# A nanobody against a Flavobacteriaceae alpha/beta fold hydrolase

Target hydrolase: MNILYLHGLMSSHQTPKVSWLKDNGHHVYHPALNYKVEGSTIFSQLSSLLEKHDVALIIGSSMGGHLAYHLGNKFGIPTLLFNPSLAPNQVEKPEVDRITNTTILHTVVLGEKDDIVIPTQTIDYLNKANANYKHTFEENGHRTPIELLKKHFELIVS

Starting nanobody, numbered sequentially along the chain: DVQLVESGGGLVQPGGSLRLSCAYSGSLYKYYIIDWYRQAPGKERELVAGIAVDEDTGADSTNYADSVKGRFTISRDSAKNTVYLQMNSLKPEDTAVYYCNALVFYRGGQYNYWGQGTQVTVSS

Structure prediction before any mutation:
Amino acid sequence: MNILYLHGLMSSHQTPKVSWLKDNGHHVYHPALNYKVEGSTIFSQLSSLLEKHDVALIIGSSMGGHLAYHLGNKFGIPTLLFNPSLAPNQVEKPEVDRITNTTILHTVVLGEKDDIVIPTQTIDYLNKANANYKHTFEENGHRTPIELLKKHFELIVS
Amino acid sequence: DVQLVESGGGLVQPGGSLRLSCAYSGSLYKYYIIDWYRQAPGKERELVAGIAVDEDTGADSTNYADSVKGRFTISRDSAKNTVYLQMNSLKPEDTAVYYCNALVFYRGGQYNYWGQGTQVTVSS
């Protein structure tokens, strides 16, 4: 499977999560994202990547979830989102094309104890956007353990 | 509430070294980013180096501007509530006011704090 993996503001493009996906036979695009310097151009660079490659799933965490959500809507690609930073009044976010899409599935995994990206605000955002999504609450906070990536990715591909 | 105080600036010859300190008062909580910025006369403020708690692993994650990679090292001493910038092989173009910045995430909010700055001058 061709996967686009989008890391968060406080993480690296080189992570055990990407290594696990590659070890399980997947091709993973995992660009380094410079949110602080390139916030106005990240989305267009990722759009160009998606125009050149046949990506079947976009995975994103936190700020990478914000990018993944909007790219999924724009290109019609399903997503797997961990504590995605969607609701307004949060951290300054990279610019995105805000395309309405009511058909593409967003699989959303929410940490019940996340006090950075508040789970109920994420649900409210998705409902107001009339998004096609399913969600699961997990017992974690803002950090998503690799075991949750393994669990929810395997549910998607089975 | 967080207050940041930079120290360790000064005059140094090219090729010399300085160690900047950013001491913080208050709690940074669990998720935060400490950055060093610099601003030279007539130039825009630019990011130099950053340190954060990695949201995947929980360990420290560091990053550097290309212009300082291999010469500058950012580090943290949590027991002293201090972040350091070790600056080696200093060049005249490193001359600037260096600012410490803390971006703190707590209870669904984002809070931005700046220090007053410390002058670094690299000159023969």

All structures and binding outcomes here were computed predictions, not measurements.

## 1. R107K and Q110N

In the binder's CDR3, R107 made a backbone-to-backbone hydrogen bond with target D115, while Q110 rested on target V91 and hydrogen-bonded to E92's backbone. The edits made the nanobody a worse predicted binder. The mutant had no reliable pose, leaving the cause open, though the shorter asparagine may have fallen short of glutamine's partners.

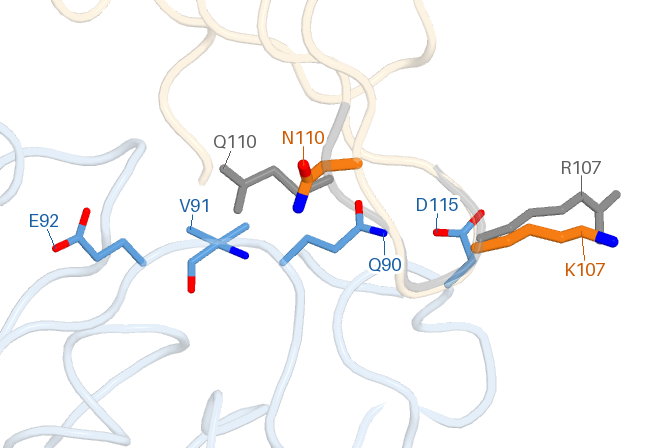
Q110N and R107K near target V91, E92 and D115, with old side chains gray, new ones orange and target residues blue. These views use one predicted model apiece and draw its polar contacts as dashes; some don't hold up in repeat predictions, and the text doesn't count them.

## 2. E55G, Y106H and Q110E

Binder E55, in CDR2, lay against target G8, M10 and S11 and hydrogen-bonded to H142 and the L9 and M10 backbones. Y106 grazed target D115 and I116, and Q110 sat on target V91. These edits pushed predicted binding sharply downward, and no dependable pose emerged. Glycine may have loosened CDR2, but blame could not be assigned.

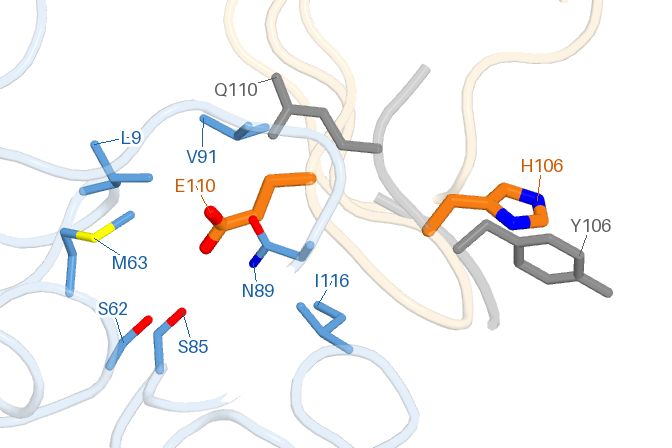
Q110E and Y106H near target N89, V91 and I116.

## 3. V53E and E55L

Binder V53 only brushed target M10, while E55 made the hydrogen bonds just described. Together, the edits improved predicted affinity, and this mutant became the working design.

E53 still only brushed M10. L55 kept the backbone bond and packing with M10, and its backbone bonded to target R143. Binder D56 gained packing on target T15. Leucine plausibly suited the greasy methionine and avoided the cost of stripping water from a carboxylate.

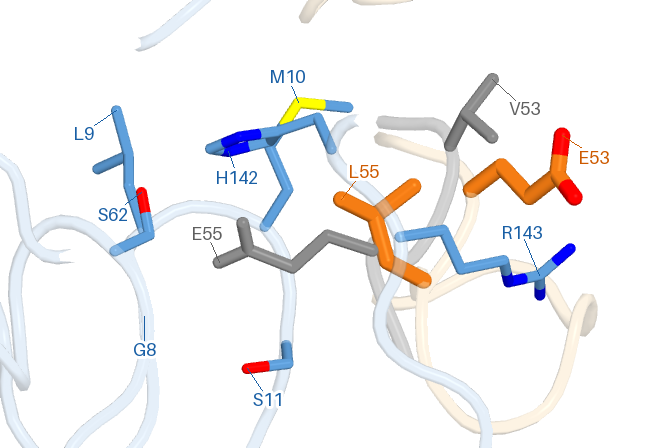
E55L and V53E near target M10, S11, H142 and R143.

## 4. E53D and D54G

Binder E53 had little contact, but D54 packed against target S11 and hydrogen-bonded to S12's backbone. Against the working design, the mutant was predicted to bind far more weakly. It could not be placed with confidence. Glycine removed a hydrogen-bonding side chain and added flexibility, either of which could have unsettled CDR2.

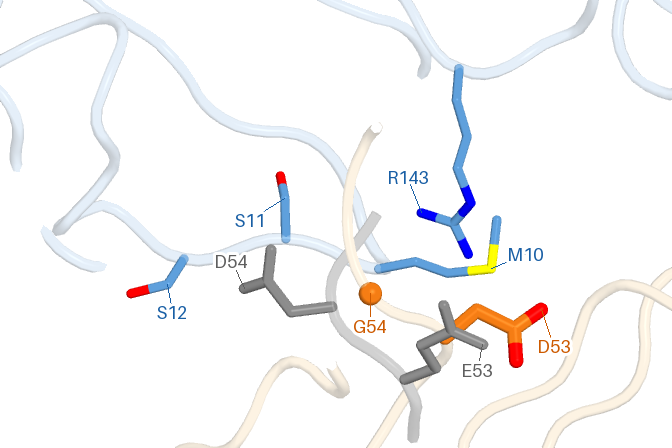
D54G and E53D near target M10, S11 and S12.

## 5. Y32W and D35E

In the binder's CDR1, Y32 skimmed target M10 and D35 formed a salt bridge with target K36. The pair worsened predicted binding. W32 remained peripheral, and E35 kept the bridge and added packing on K36, while binder Q110 lost packing on target E92. These contacts did not clearly explain the decline.

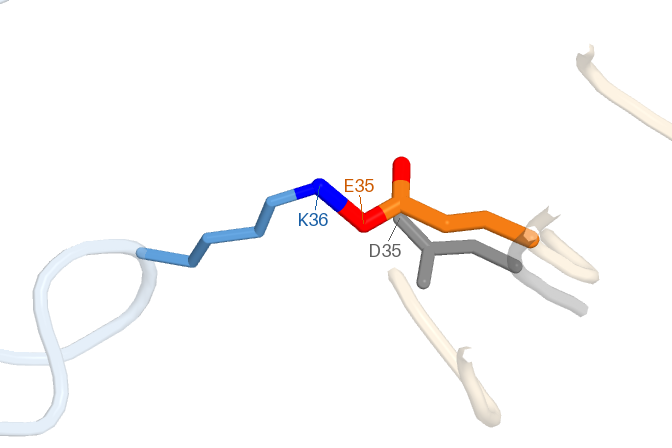
D35E beside target K36.

## 6. Y29V and G108A

Binder Y29 hydrogen-bonded to target D115, and G108 made backbone bonds with target Q90 and I116. The edits left predicted binding about where it was, and the working design stayed. V29 lost its contact, A108 bonded to D115's backbone instead and touched target I118, and binder Q110 lost its E92 packing. Gains and losses may have balanced.

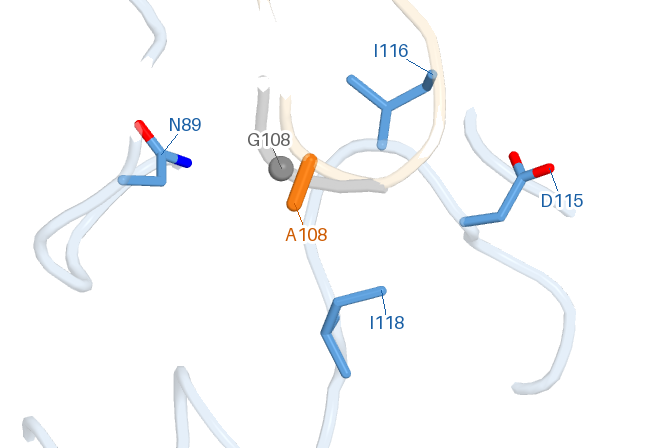
G108A near target D115, I116 and I118.

## 7. D56P and G108S

Binder D56 packed on target T15 and K17, hydrogen-bonding to the first and forming a salt bridge with the second. G108 made the backbone bonds just noted. With these edits, predicted affinity was badly compromised and the pose uncertain. Proline lacks aspartate's charge and constrains the backbone, a plausible cause, although serine may have contributed.

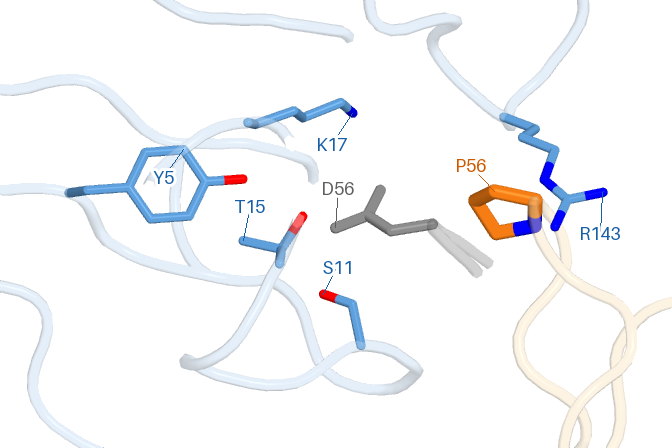
D56P, laid onto the earlier design's pose, near target T15 and K17.

## 8. D35W and D56Q

Binder D35 and D56 paired with target K36 and K17, respectively. This mutant was expected to bind much more weakly than the working design, and it found no convincing pose. Both replacements were neutral, so losing both salt bridges was a likely reason, perhaps compounded by tryptophan's bulk.

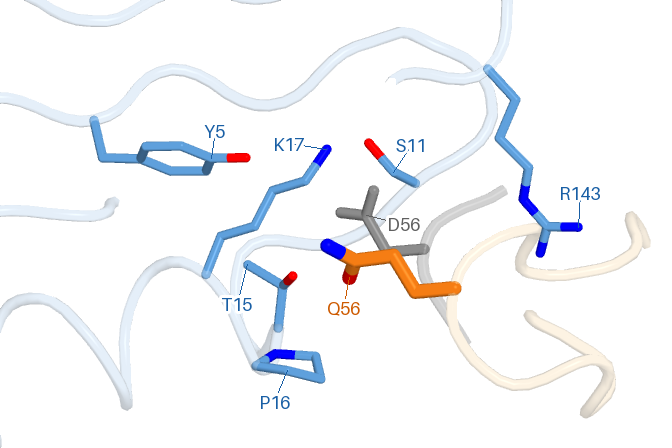
D56Q, laid onto the earlier design's pose, near target T15, P16 and K17.

## 9. D35N and T57V

Binder D35 bridged to target K36, while T57 scarcely reached target P16. The edits made predicted binding worse. V57 now packed on P16, but N35 held no lasting contact. Asparagine is nearly aspartate's shape without its charge, suggesting that the lost salt bridge outweighed the added packing.

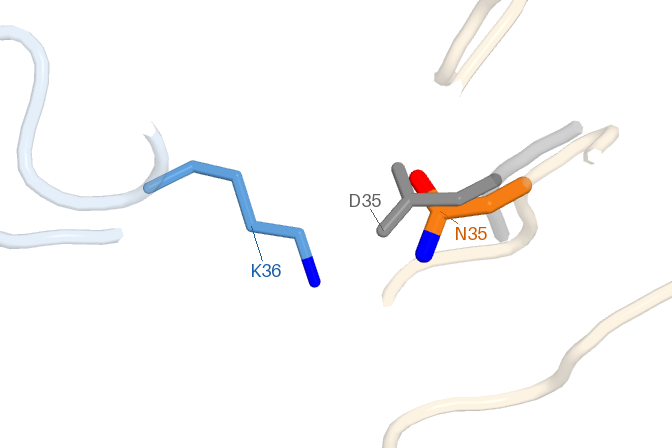
D35N beside target K36.

## 10. E53W and D54H

Binder E53 grazed target M10, and D54 engaged target S11 and S12. The pair drove predicted binding steeply down, with no trustworthy pose. Rings may have crowded this turn. Both mutants that replaced D54 fared badly, hinting that its small polar side chain mattered, but both also changed position 53.

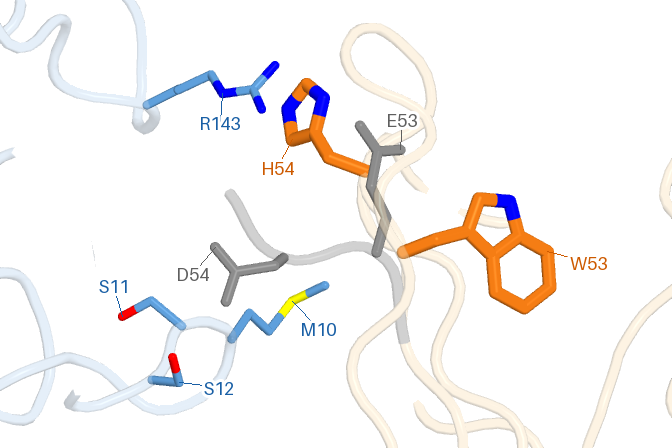
D54H and E53W, laid onto the earlier design's pose, near target M10, S11 and S12.

## 11. Y29H and L55E

Binder Y29 hydrogen-bonded to target D115, and L55 packed on target M10. Introduced together, the edits lowered predicted affinity. H29 made no stable contact, and E55 kept the backbone bonds but packed on target S11 instead of M10. Binder T57 gained target P16, while G108 lost its backbone bonds and Q110 its E92 packing. Since losing Y29 had been tolerated in mutant 6, removing leucine seemed the likelier cause.

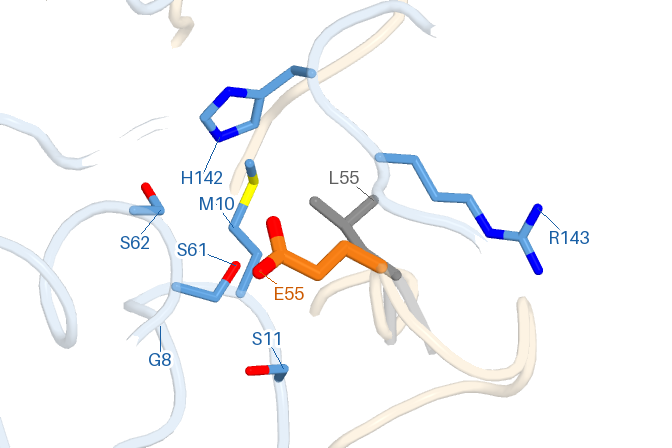
L55E near target M10, S11 and R143.

## 12. D56E, F105Y and G109S

Binder D56 held target T15 and K17, F105 nestled against target L9, M10, V91 and I116, and G109 skirted target Q90 and V91. The mutant was predicted to bind far more weakly than the working design.

E56 kept the hydrogen bond and salt bridge, with packing shifted from T15 to target S11. Y105 lost M10 and I116, and S109 stayed marginal. A longer acid or reduced hydrophobic packing might have hurt, but neither was isolated.

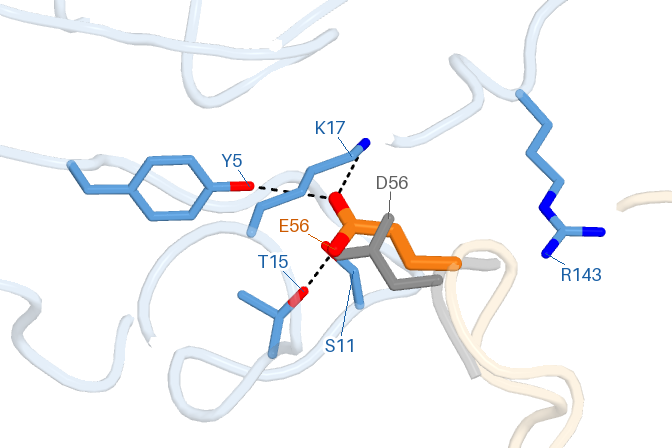
D56E near target S11, T15 and K17.

## 13. A52F, L103E and Y106R

Binder A52 hardly touched target M10, L103 had no consistent contact, and Y106 grazed target D115 and I116. The trio made a better predicted binder, which became the working design.

F52 packed on target M10 and S11, and E103 added a second salt bridge to target K36. R106 stayed peripheral, and binder Q110 lost its E92 packing. A ring filling space beside methionine and another acid beside lysine were both plausible gains.

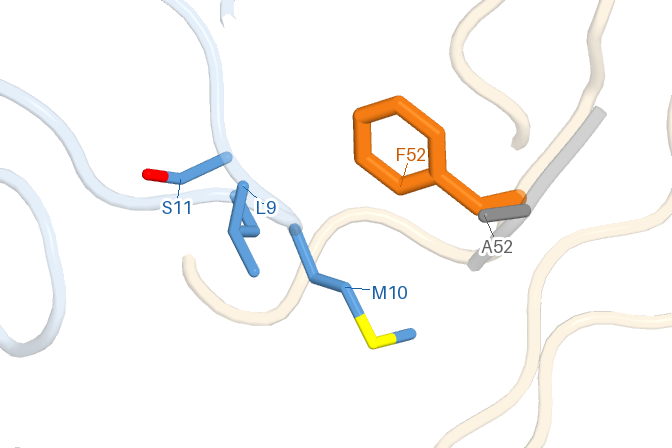
A52F near target L9, M10 and S11.

## 14. I34M and R107G

Binder I34 had no regular target contact, while R107 bonded to target D115's backbone and packed on I118. The edits moved predicted binding essentially nowhere and were not kept. M34 made no steady contact either, and G107 retained the backbone bond, which apparently needed no side chain. Binder I33 gained target L9, F105 lost target M10, and G108 lost its bond to target I116.

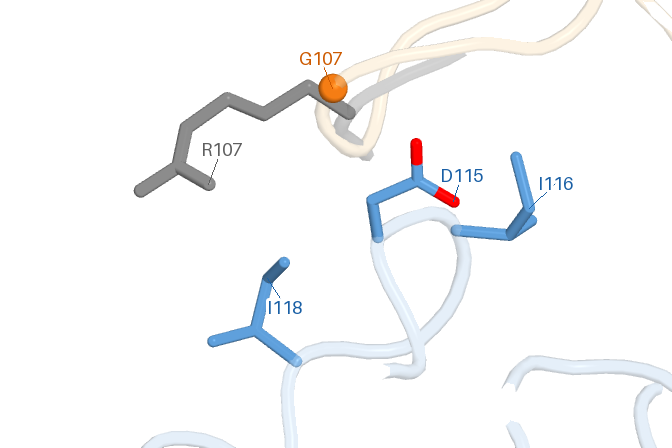
R107G near target D115, I116 and I118.

## 15. K30D and I34M

Neither binder K30 nor I34 steadily touched the target. With both edited, predicted affinity improved, and the mutant became the working design.

The new residues also lacked steady contacts. However, binder I33 gained packing on target L9 and F105 on target I116, while G108 traded its backbone bonds with target Q90 and I116 for one with D115. The benefit was presumably indirect, through loop shape or overall charge.

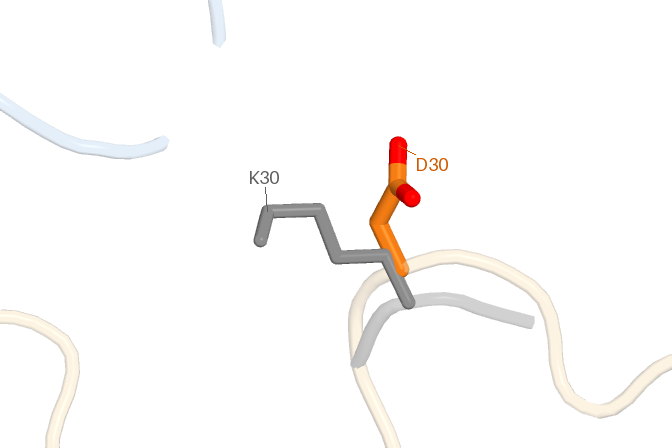
K30D, with no target residue close enough to be drawn.

## 16. F105Y and R106A

Binder F105 packed on target L9, M10, V91 and I116, while R106 only brushed target D115 and I116. Mutant and working design were predicted to bind about equally, so the edits were not carried forward. Y105 kept all but M10, and A106 remained marginal. Either ring seemed acceptable here, so tyrosine alone was a doubtful explanation for mutant 12.

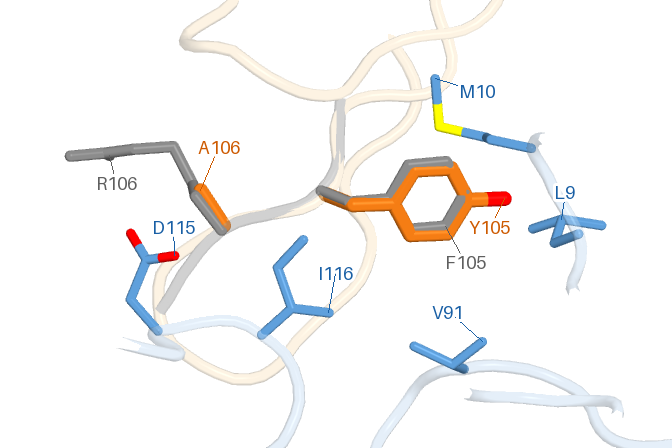
F105Y and R106A near target L9, M10, V91, D115 and I116.

## The best design and what the target wants

Mutant 15 was best overall, with a confidently modelled interface and far better predicted binding than the start. It carried K30D, I34M, A52F, V53E, E55L, L103E and Y106R.

Final nanobody: DVQLVESGGGLVQPGGSLRLSCAYSGSLYDYYIMDWYRQAPGKERELVAGIFEDLDTGADSTNYADSVKGRFTISRDSAKNTVYLQMNSLKPEDTAVYYCNAEVFRRGGQYNYWGQGTQVTVSS

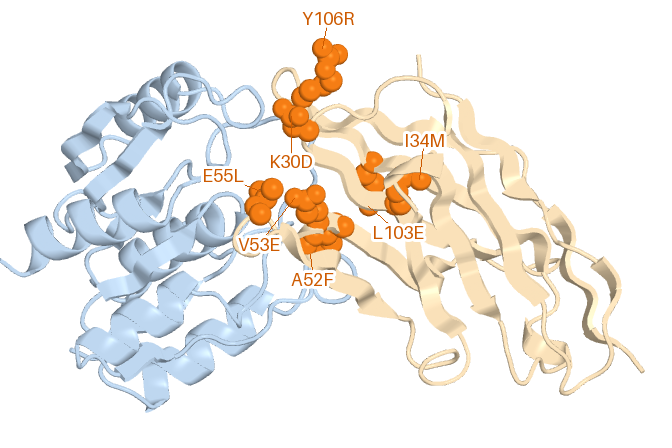
The final complex, with the target pale blue, the binder pale orange and side chains that differ from the start as orange spheres.

The predictions favored hydrophobic cover for target L9, M10, V91 and I116, supplied by binder I33, F52, L55 and an aromatic ring at 105, with Y31 against target I116 and H142. Around this they favored acids: binder D35 and E103 at target K36, D56 at target T15 and K17, and D54 at target S11 and S12. Binder positions 107 and 108 held target D115 through their backbones, and positions 29, 106 and 107 tolerated smaller side chains.

Because edits came in groups, these preferences remained inferences. The predictions argued against neutralizing or lengthening binder D35 and D56, replacing D54, putting glutamate or glycine at 55, and perhaps altering Q110.